The target is ribonuclease HII from a Gammaproteobacteria bacterium.

Target sequence: MEKKYTIVGIDEAGRGPLAGPVVAASVVIDEKYLPKEINDSKKVSEKNRNFLYEIIIKKASQYGVGIVYPRQIDEINIHNATLEAMKISYNNIDFENCRVYIDGLFKPSIKSKESFAIKHGDRLIPIISAASIIAKVTRDKIMLEIDKEFPQYNFKKHKGYPTKQHVEMINKYGICKYHRKSFKPIKLL

Starting minibinder sequence: MKKAMTIENGELVLSPDLLVFLKDLLAADDIAAVAAKYEAQLSPSKKVEAKRESKNKVTLTATVEDEDGKEYKVKITAEKNDDGSYTIDADLKE

Predicted structure:
């Protein structure tokens, strides 16, 4: 008799930005609700990503989100902060026999029956692509709220990534509480 | 049974069944026999090659076609970690 597993996808967004949180998501969803091109970066525009996000949230059996802000990123580094965000996101998954597919090379500290860490998994595995969409859209919404508090950096446009404009605004205004002090070029200031 | 991997618009897509197969491959005594057993399910490719890199690490090489018949070379490395989890690295070459 074959074992039954609940399939969970895990991914993060926001490892590279100079500001804002890293966000991870865990999701349980039937692949029949996912289009075949979900992992095709050429076809997933911001508008399509928001559309897919709404479908995924509505159709998921369970999903969770984990958010780690710059203070902790600076304390434990981005690698460990990402794994912590993934662990937090998995807390809302309460099935017992989970088979977990995780983007990247490293497994977070979670309890599962089986775990597969898959390099570039968000491009290769549709359920990881679904988690990627949840993480990305959630992070983008957070960056829009941060933009309202600190509009001088234009976070609504660059989402905290190290664009030329973002670095220029850091040089002009200094950093805010959402900047990652441990990241270059901020660390070098 | 679904195909274990496909090429969609130049992008590699892996099925959960491939991941289970890689787990079986890691556990096999006769890696070539297991790879040959699953060859048709892996792709419409001509040849599948499996190599054991170490006790807990295998490499699978296959040729797969996209929907237009263009051939791609896929290299998949699977490793069983000390905590019983698996790490997968899949590369696609034109």
């Amino acid at each position: 008799m074959e074992k039954k597993y609940t399939i969970v996808g895990i991914d993060e967004a926001g490892r590279g930005p100079l500001a804002g949180p890293v966000v991870a998501a865990s999701v349980v969803i039937d692949e029949k609700y996912l289009p075949k091109e979900i992992n095709d970066s050429k076809k997933v525009s911001e508008k399509n990503r928001n559309f897919l996000y709404e479908i995924i949230i509505k159709k998921a059996s369970q999903y969770g989100v984990g958010i780690v802000y710059p203070r902790q990123i600076d304390e434990i580094n981005i690698h460990n902060a990402t794994l912590e965000a993934m662990k937090i996101s998995y807390n809302n998954i309460d099935f017992e026999n989970c088979r977990v597919y995780i983007d990247g090379l490293f497994k977070p500290s979670i309890k599962s029956k089986e775990s597969f860490a898959i390099k570039h998994g968000d491009r290769l595995i549709p359920i990881i692509s679904a988690a990627s969409i949840i993480a990305k859209v959630t992070r983008d919404k957070i960056m829009l709220e941060i933009d309202k508090e600190f509009p001088q950096y234009n976070f609504k446009k660059h989402k905290g990534y190290p664009t030329k404009q973002h670095v220029e605004m850091i040089n002009k205004y200094g950093i805010c509480k959402y900047h990652r002090k441990s990241f270059k070029p901020i660390k070098l200031l | 049974m679904k195909k274990a991997m496909t090429i969609e618009n130049g992008e590699l897509v892996l099925s959960p069944d491939l991941l289970v197969f890689l787990k079986d491959l890691l556990a096999a005594d006769d890696i070539a026999a297991v790879a040959a057993k699953y060859e048709a399910q892996l792709s419409p490719s001509k040849k599948v090659e499996a190599k054991r890199e170490s006790k807990n690490k295998v490499t699978l090489t296959a040729t797969v076609e996209d929907e237009d018949g263009k051939e791609y070379k896929v290299k998949i490395t699977a490793e069983k970690n000390d905590d019983g989890s698996y790490t997968i690295d899949a590369d696609l070459k034109e």

All structures and binding changes here are computed predictions, not measurements.

## Variant 1

Problem: Should we expect the binder substitutions Glu8Val and Ile88Val to leave binding intact, or change it?

Solution: They change predicted binding for the better, and both are carried forward. In strand 1, Val8 rests against target Lys36, whereas glutamate has no stable partner. In strand 6, Val88 gives up contact with target Phe116 but keeps Ile118 and the backbone hydrogen bonds to Ala117 and Lys119. Either substitution could account for the gain.

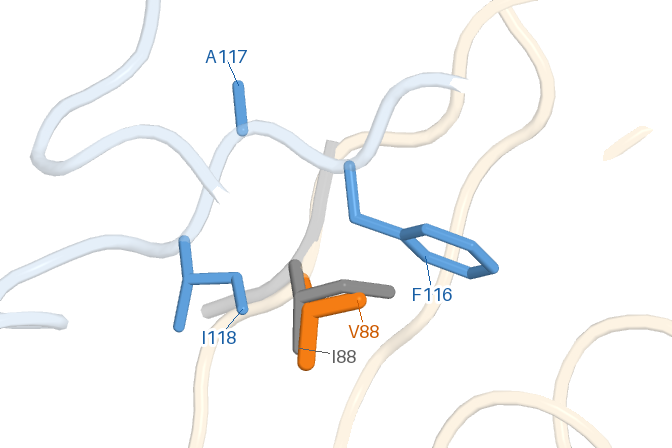
Ile88Val, with the old side chain in gray, the new in orange, and target Phe116, Ala117 and Ile118 in blue. In every panel, a dashed line is a polar contact in that particular model; only those that persist from model to model count as bonds in the text.

## Variant 2

Problem: Would a variant with Val20Asp and Val88Trp outcompete the best design so far?

Solution: No, it is predicted to lose by a wide margin, and it cannot be placed reliably on the target. Tryptophan may be too bulky where Val88 pairs with the target strand, or aspartate may be poorly tolerated in helix 1, where Val20 grazes target Arg99.

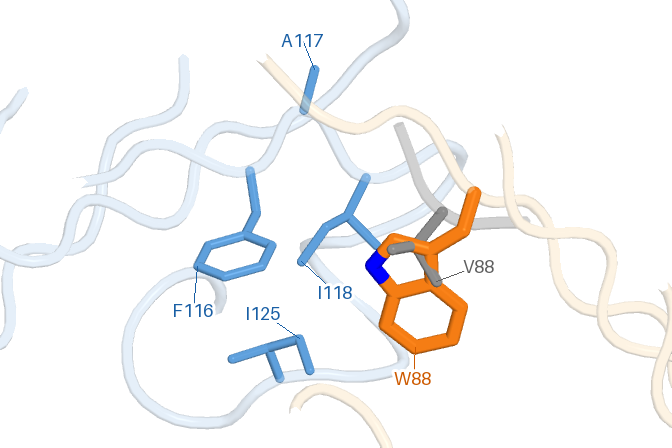
Val88Trp with target Phe116, Ala117, Ile118 and Ile125.

## Variant 3

Problem: If Asp89Val were the only difference from the best design so far, would binding remain the same?

Solution: Yes, predicted binding stays about the same, and Asp89 is retained. Both side chains lie against target Lys119 from strand 6, but only aspartate forms a salt bridge. That bridge seems to add little, perhaps because water competes for the charges.

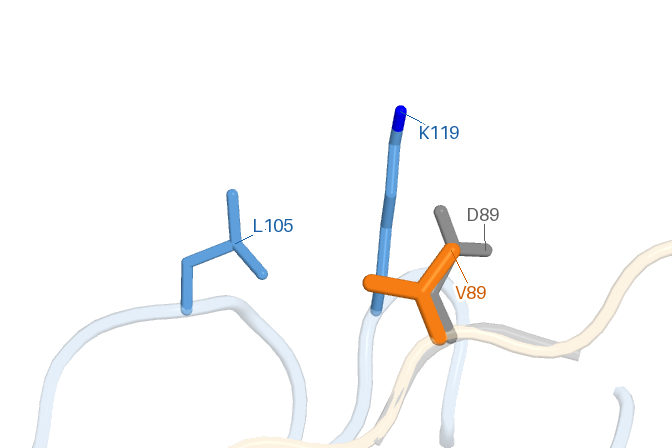
Asp89Val with target Leu105 and Lys119.

## Variant 4

Problem: Do Glu11Arg and Val13Ala bring about stronger binding?

Solution: No, modelled binding roughly matches the best design so far, and neither is kept. In strand 2, Arg11 replaces a like-charge pairing with target Asp40 by a salt bridge, though it approaches the target's positive Lys42. Ala13 loses valine's packing against target Pro126. Gains and losses may cancel, or all may be small.

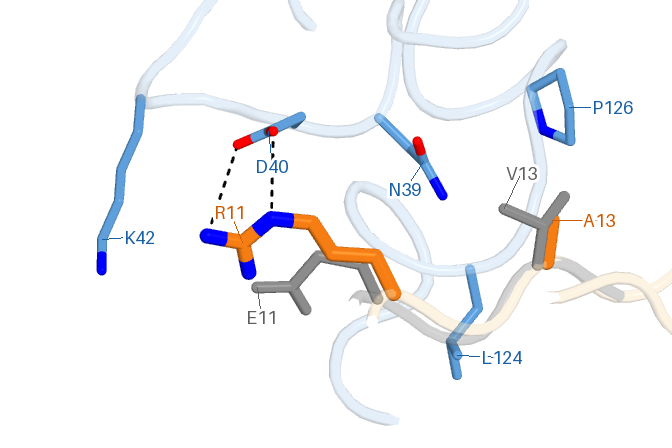
Glu11Arg and Val13Ala with target Asn39, Asp40, Lys42, Leu124 and Pro126.

## Variant 5

Problem: Could you say whether Val13Ile with Tyr86Phe is a favorable change?

Solution: It is predicted to be unfavorable. Ile13 keeps target Pro126 and adds Asn39. In strand 6, Phe86 preserves the backbone hydrogen bonds to target Ser115 and Ala117 and the packing against Phe116. Binder Val8 does lose target Lys36, but contacts at the substituted positions do not explain the decline.

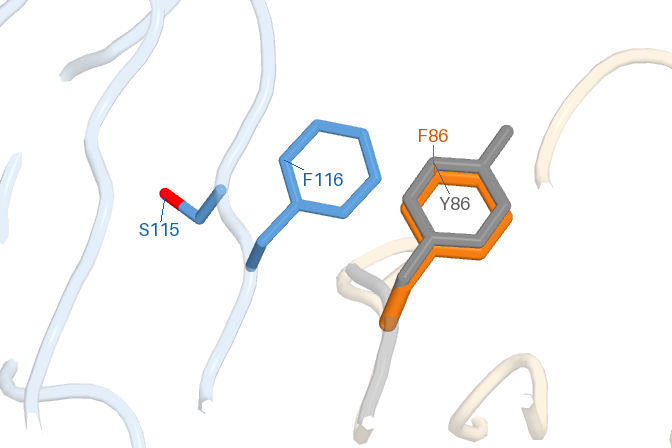
Tyr86Phe with target Ser115 and Phe116.

## Variant 6

Problem: Should we expect Pro16His to leave binding intact, or change it?

Solution: It improves predicted binding and joins the best design so far. This loop residue still leans on target Tyr101 and now forms hydrogen bonds with it and with Arg99. Those bonds may help, but so may simply removing proline, which restricts the backbone and has no amide hydrogen to donate.

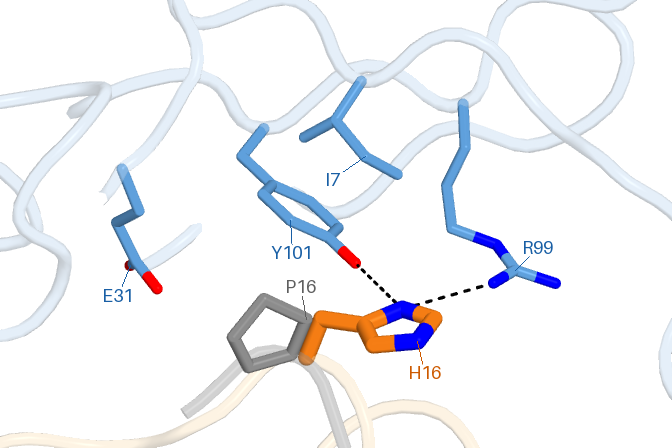
Pro16His with target Ile7, Glu31, Arg99 and Tyr101.

## Variant 7

Problem: Would a variant with His16Trp and Asp83Gln outcompete the best design so far?

Solution: No, it is expected to bind far more weakly. Trp16 lies against target Ile7 and Tyr101 without histidine's hydrogen bonds, and loop residue 83 loses a glancing contact with target Lys107. Target Ser115 trades packing with binder Ser85 for a backbone bond to Gly84, while binder Asn9 gains a hydrogen bond to target Asp40. The large indole may shift the binder, though Gln83 could share the blame.

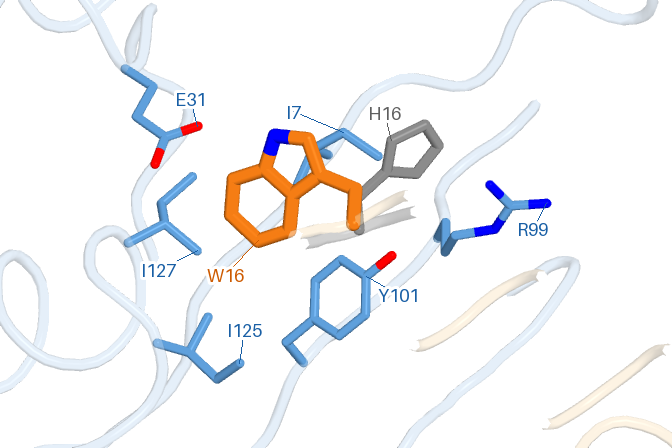
His16Trp with target Ile7, Glu31, Arg99, Tyr101, Ile125 and Ile127.

## Variant 8

Problem: If His16Leu and Lys23Tyr were the only differences, would binding remain the same?

Solution: No, predicted binding falls sharply, and no dependable arrangement of the complex emerges. Leucine's side chain cannot form hydrogen bonds, and tyrosine cannot reproduce the salt bridge from Lys23, in helix 1, to target Glu114. Either loss could matter, and this pair does not separate them.

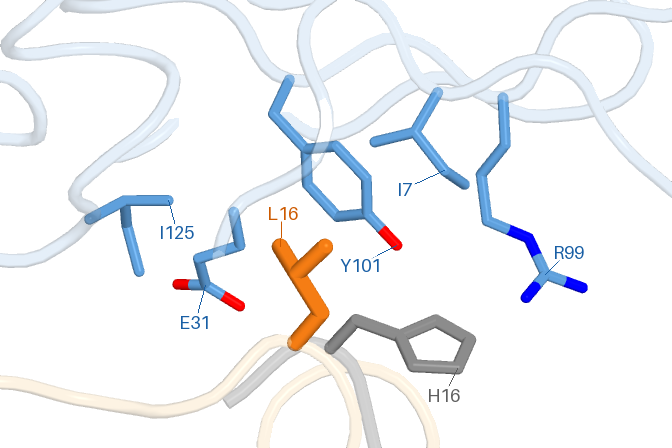
His16Leu with target Ile7, Glu31, Arg99, Tyr101 and Ile125.

## Variant 9

Problem: Do Val13Glu and Leu19Asn bring about stronger binding?

Solution: No, computed binding weakens. Glu13 still meets target Pro126. In helix 1, Asn19 keeps target Tyr101 and Phe116 but no longer reaches Ile118, and binder Leu14 loses target Ile125. A plausible cost is that both new side chains are polar and must shed water to sit against largely nonpolar surfaces.

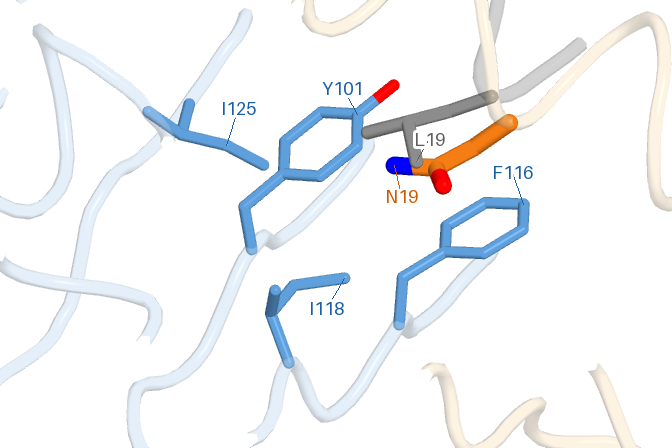
Leu19Asn with target Tyr101, Phe116, Ile118 and Ile125.

## Variant 10

Problem: Is His16Val with Glu94Lys a favorable change?

Solution: It is predicted to be neutral and is not adopted. Val16 stays against target Tyr101 without histidine's hydrogen bonds, and binder Val20 settles onto target Arg99. Terminal residue 94 has no lasting target contact with either charge. Histidine's bonds therefore appear replaceable by compact nonpolar packing.

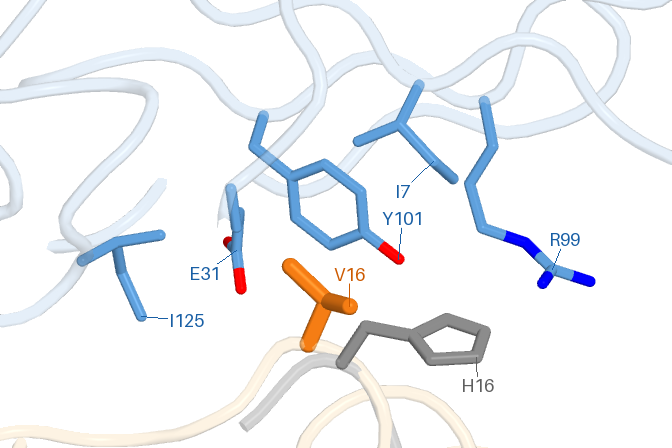
His16Val with target Ile7, Glu31, Arg99, Tyr101 and Ile125.

## Variant 11

Problem: Should we expect Val8Thr and Glu11Met to leave binding intact, or change it?

Solution: They leave predicted binding about intact, and neither is kept. Thr8 loses target Lys36, while Met11 removes the negative charge near target Asp40 and lies along Asn39, Asp40 and Arg123. The new packing may offset the loss, or neither contact may count for much.

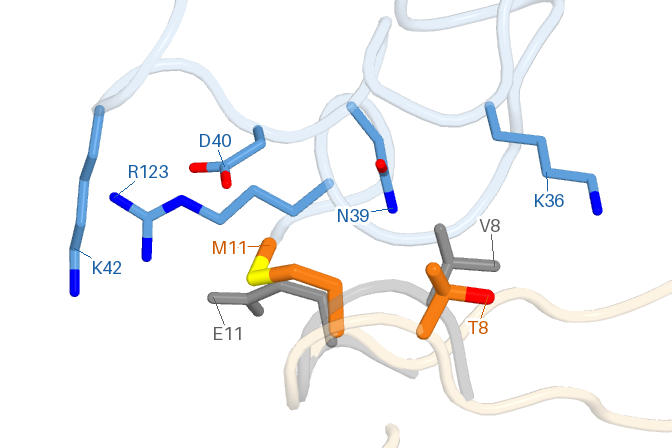
Glu11Met and Val8Thr with target Lys36, Asn39, Asp40, Lys42 and Arg123.

## Variant 12

Problem: Would the Val13Pro variant outcompete the best design so far?

Solution: No, it is predicted to lose. Pro13 leaves target Pro126 and only brushes Leu124. Binder Leu12 also comes away from target Leu124, and binder Val8 from target Lys36. Proline fits poorly in strands and probably distorts strand 2. New salt bridges, from binder Glu11 to target Arg123 and binder Asp83 to target Lys107, do not compensate.

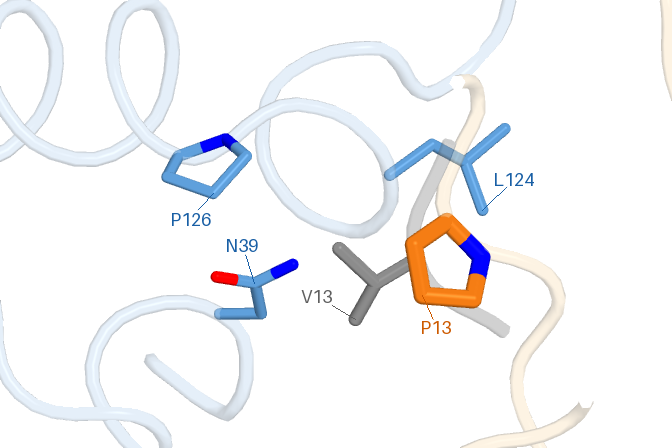
Val13Pro with target Asn39, Leu124 and Pro126.

## Variant 13

Problem: If Glu11Gln and Ala90Leu were the only differences, would binding remain the same?

Solution: No, modelled binding decreases. Gln11 removes the like charge near target Asp40 and skims Asn39, while Leu90, in strand 6, meets target Leu124 more fully than alanine does. Binder Asp83 and Ser85 also engage target Lys107. These apparently helpful contacts leave the decline unexplained.

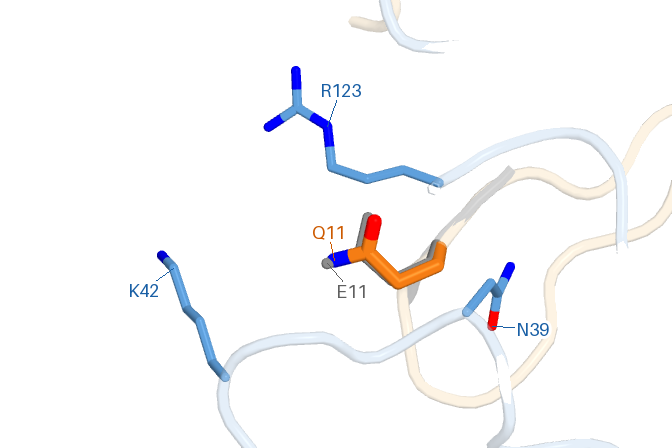
Glu11Gln with target Asn39, Lys42 and Arg123.

## Variant 14

Problem: Do Glu11Asp and His16Arg bring about stronger binding?

Solution: No, binding is predicted to weaken. Asp11 keeps a negative charge near target Asp40. Arg16 contacts target Ile7 and Tyr101 and forms a salt bridge with Glu31, but lacks histidine's bonds to Arg99 and Tyr101. A long, charged side chain may suit this site poorly, although Asp11 could also contribute.

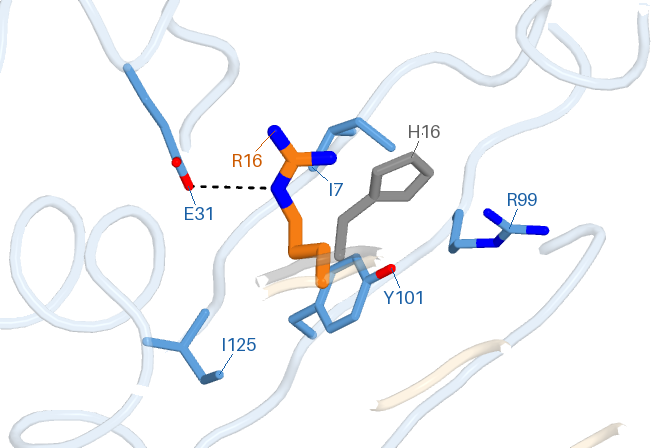
His16Arg with target Ile7, Glu31, Arg99, Tyr101 and Ile125.

## Variant 15

Problem: Could you say whether Leu12Ala with Glu67Met favors binding?

Solution: The prediction is unfavorable. Leu12, in strand 2, presses against target Leu124, which alanine hardly reaches. Loop residue 67 loses only a faint contact with target Lys36. The missing leucine packing seems the likelier cause, even though binder Ala90 now meets target Leu124.

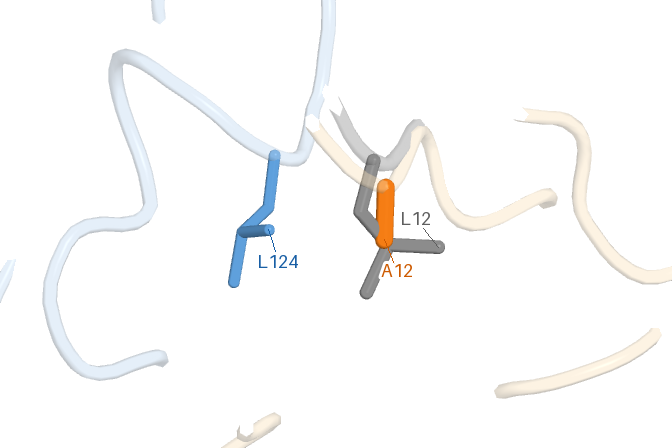
Leu12Ala with target Leu124.

## Variant 16

Problem: Should we expect Leu19Pro and Thr87Leu to leave binding intact, or change it?

Solution: They change predicted binding for the better, and both are carried forward. In strand 6, Leu87 sits against target Leu105 and Ala117, a nonpolar patch that threonine only grazes. Pro19 keeps target Tyr101 and Phe116 but loses Ile118. It lies early in helix 1, where proline is often tolerated. Binder Val20 gains target Arg99 and Phe116, and the bond from binder His16 to target Tyr101 now involves the backbone. This variant alone cannot apportion the credit.

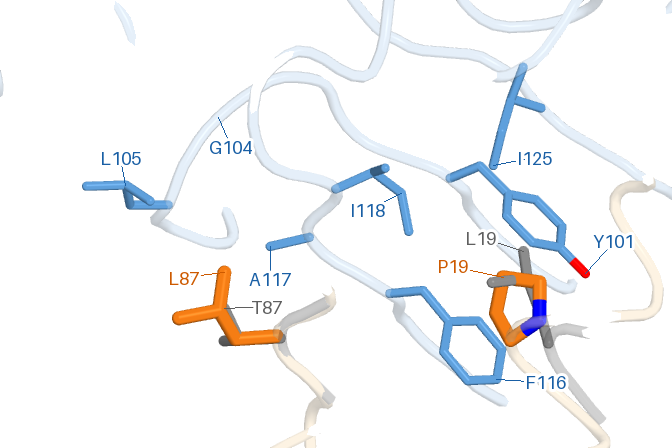
Leu19Pro and Thr87Leu with target Tyr101, Leu105, Phe116, Ala117 and Ile118.

## Variant 17

Problem: Would a variant with Pro19Leu and Pro44Gly outcompete the best design so far?

Solution: Plausibly not, as they are evenly matched in the prediction, so both prolines stay. Leu19 regains target Ile118, binder His16 recovers its earlier hydrogen bonds, and binder Val20 loses target Arg99. Loop residue 44 has no regular target partner either way. Since restoring Leu19 seems to cost nothing, Leu87 probably explains the previous gain, provided Pro44Gly has no effect of its own.

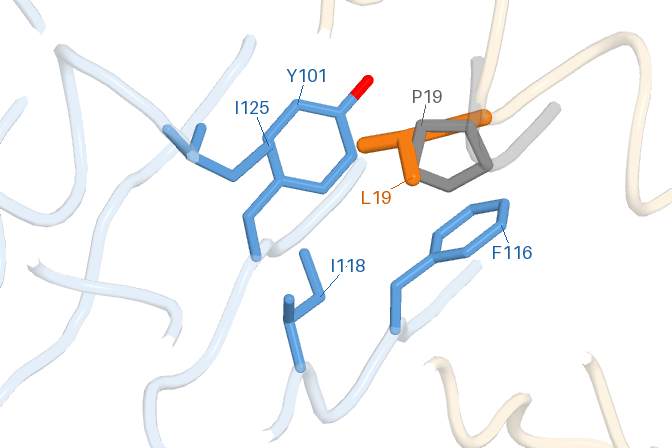
Pro19Leu with target Tyr101, Phe116, Ile118 and Ile125.

## Variant 18

Problem: If His16Ile were the only difference, would binding remain the same?

Solution: Yes, computed binding is about the same, and His16 stays. Isoleucine preserves both the packing against target Ile7 and Tyr101 and the backbone hydrogen bond to Tyr101. In this setting, the histidine ring appears dispensable.

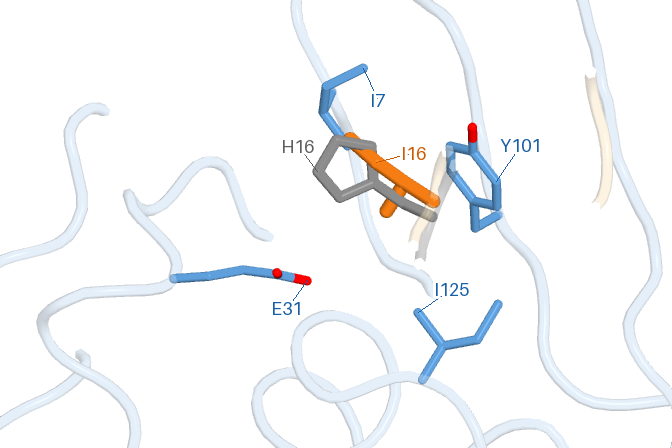
His16Ile with target Ile7, Glu31, Tyr101 and Ile125.

## The final design

The best design overall is variant 16, which carries Glu8Val, Pro16His, Leu19Pro, Thr87Leu and Ile88Val. It is predicted to bind far better than the starting design, and its interface is modelled with confidence.

Final sequence: MKKAMTIVNGELVLSHDLPVFLKDLLAADDIAAVAAKYEAQLSPSKKVEAKRESKNKVTLTATVEDEDGKEYKVKITAEKNDDGSYLVDADLKE

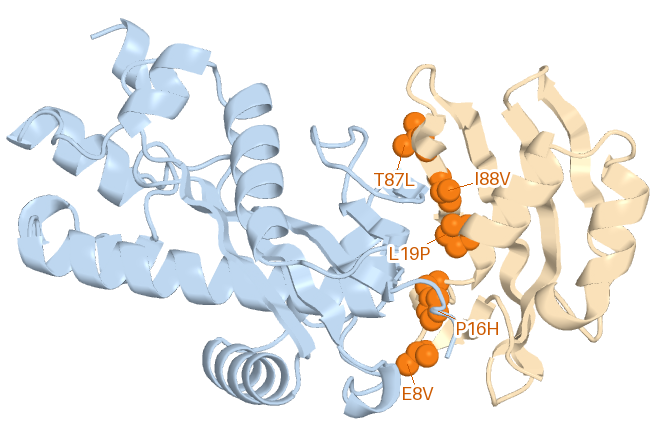
The final complex, with the target in pale blue, the binder in pale orange, and side chains that differ from the start as orange spheres.

## What this target wants from a binder

The predictions favor a binder anchored by backbone hydrogen bonds and surrounded by nonpolar packing. Binder Tyr86 and Val88 pair with target Ser115, Ala117 and Lys119, while their side chains cover target Phe116 and Ile118. A modest branched side chain suits position 88, and leucine at 87 appears to suit target Leu105 and Ala117. At a second anchor, binder Leu14 bonds to the backbone of target Leu124, supported by binder Leu12 against that same residue and binder Val13 against target Pro126.

Around target Tyr101, the predictions favor histidine over proline at binder position 16, with valine or isoleucine doing about as well as histidine. Leucine or proline serves at 19. Binder Val20 and Lys23, the latter paired with target Glu114, are prudent to keep, though neither is tested alone. Salt bridges from binder positions 11 and 89 show no clear benefit.

The predictions argue against proline at binder position 13. With less certainty, because each comes with a second substitution, they also disfavor tryptophan at 16 or 88, arginine or leucine at 16, alanine at 12, and polar replacements at 19 or 20. Additional contacts alone do not assure stronger predicted binding.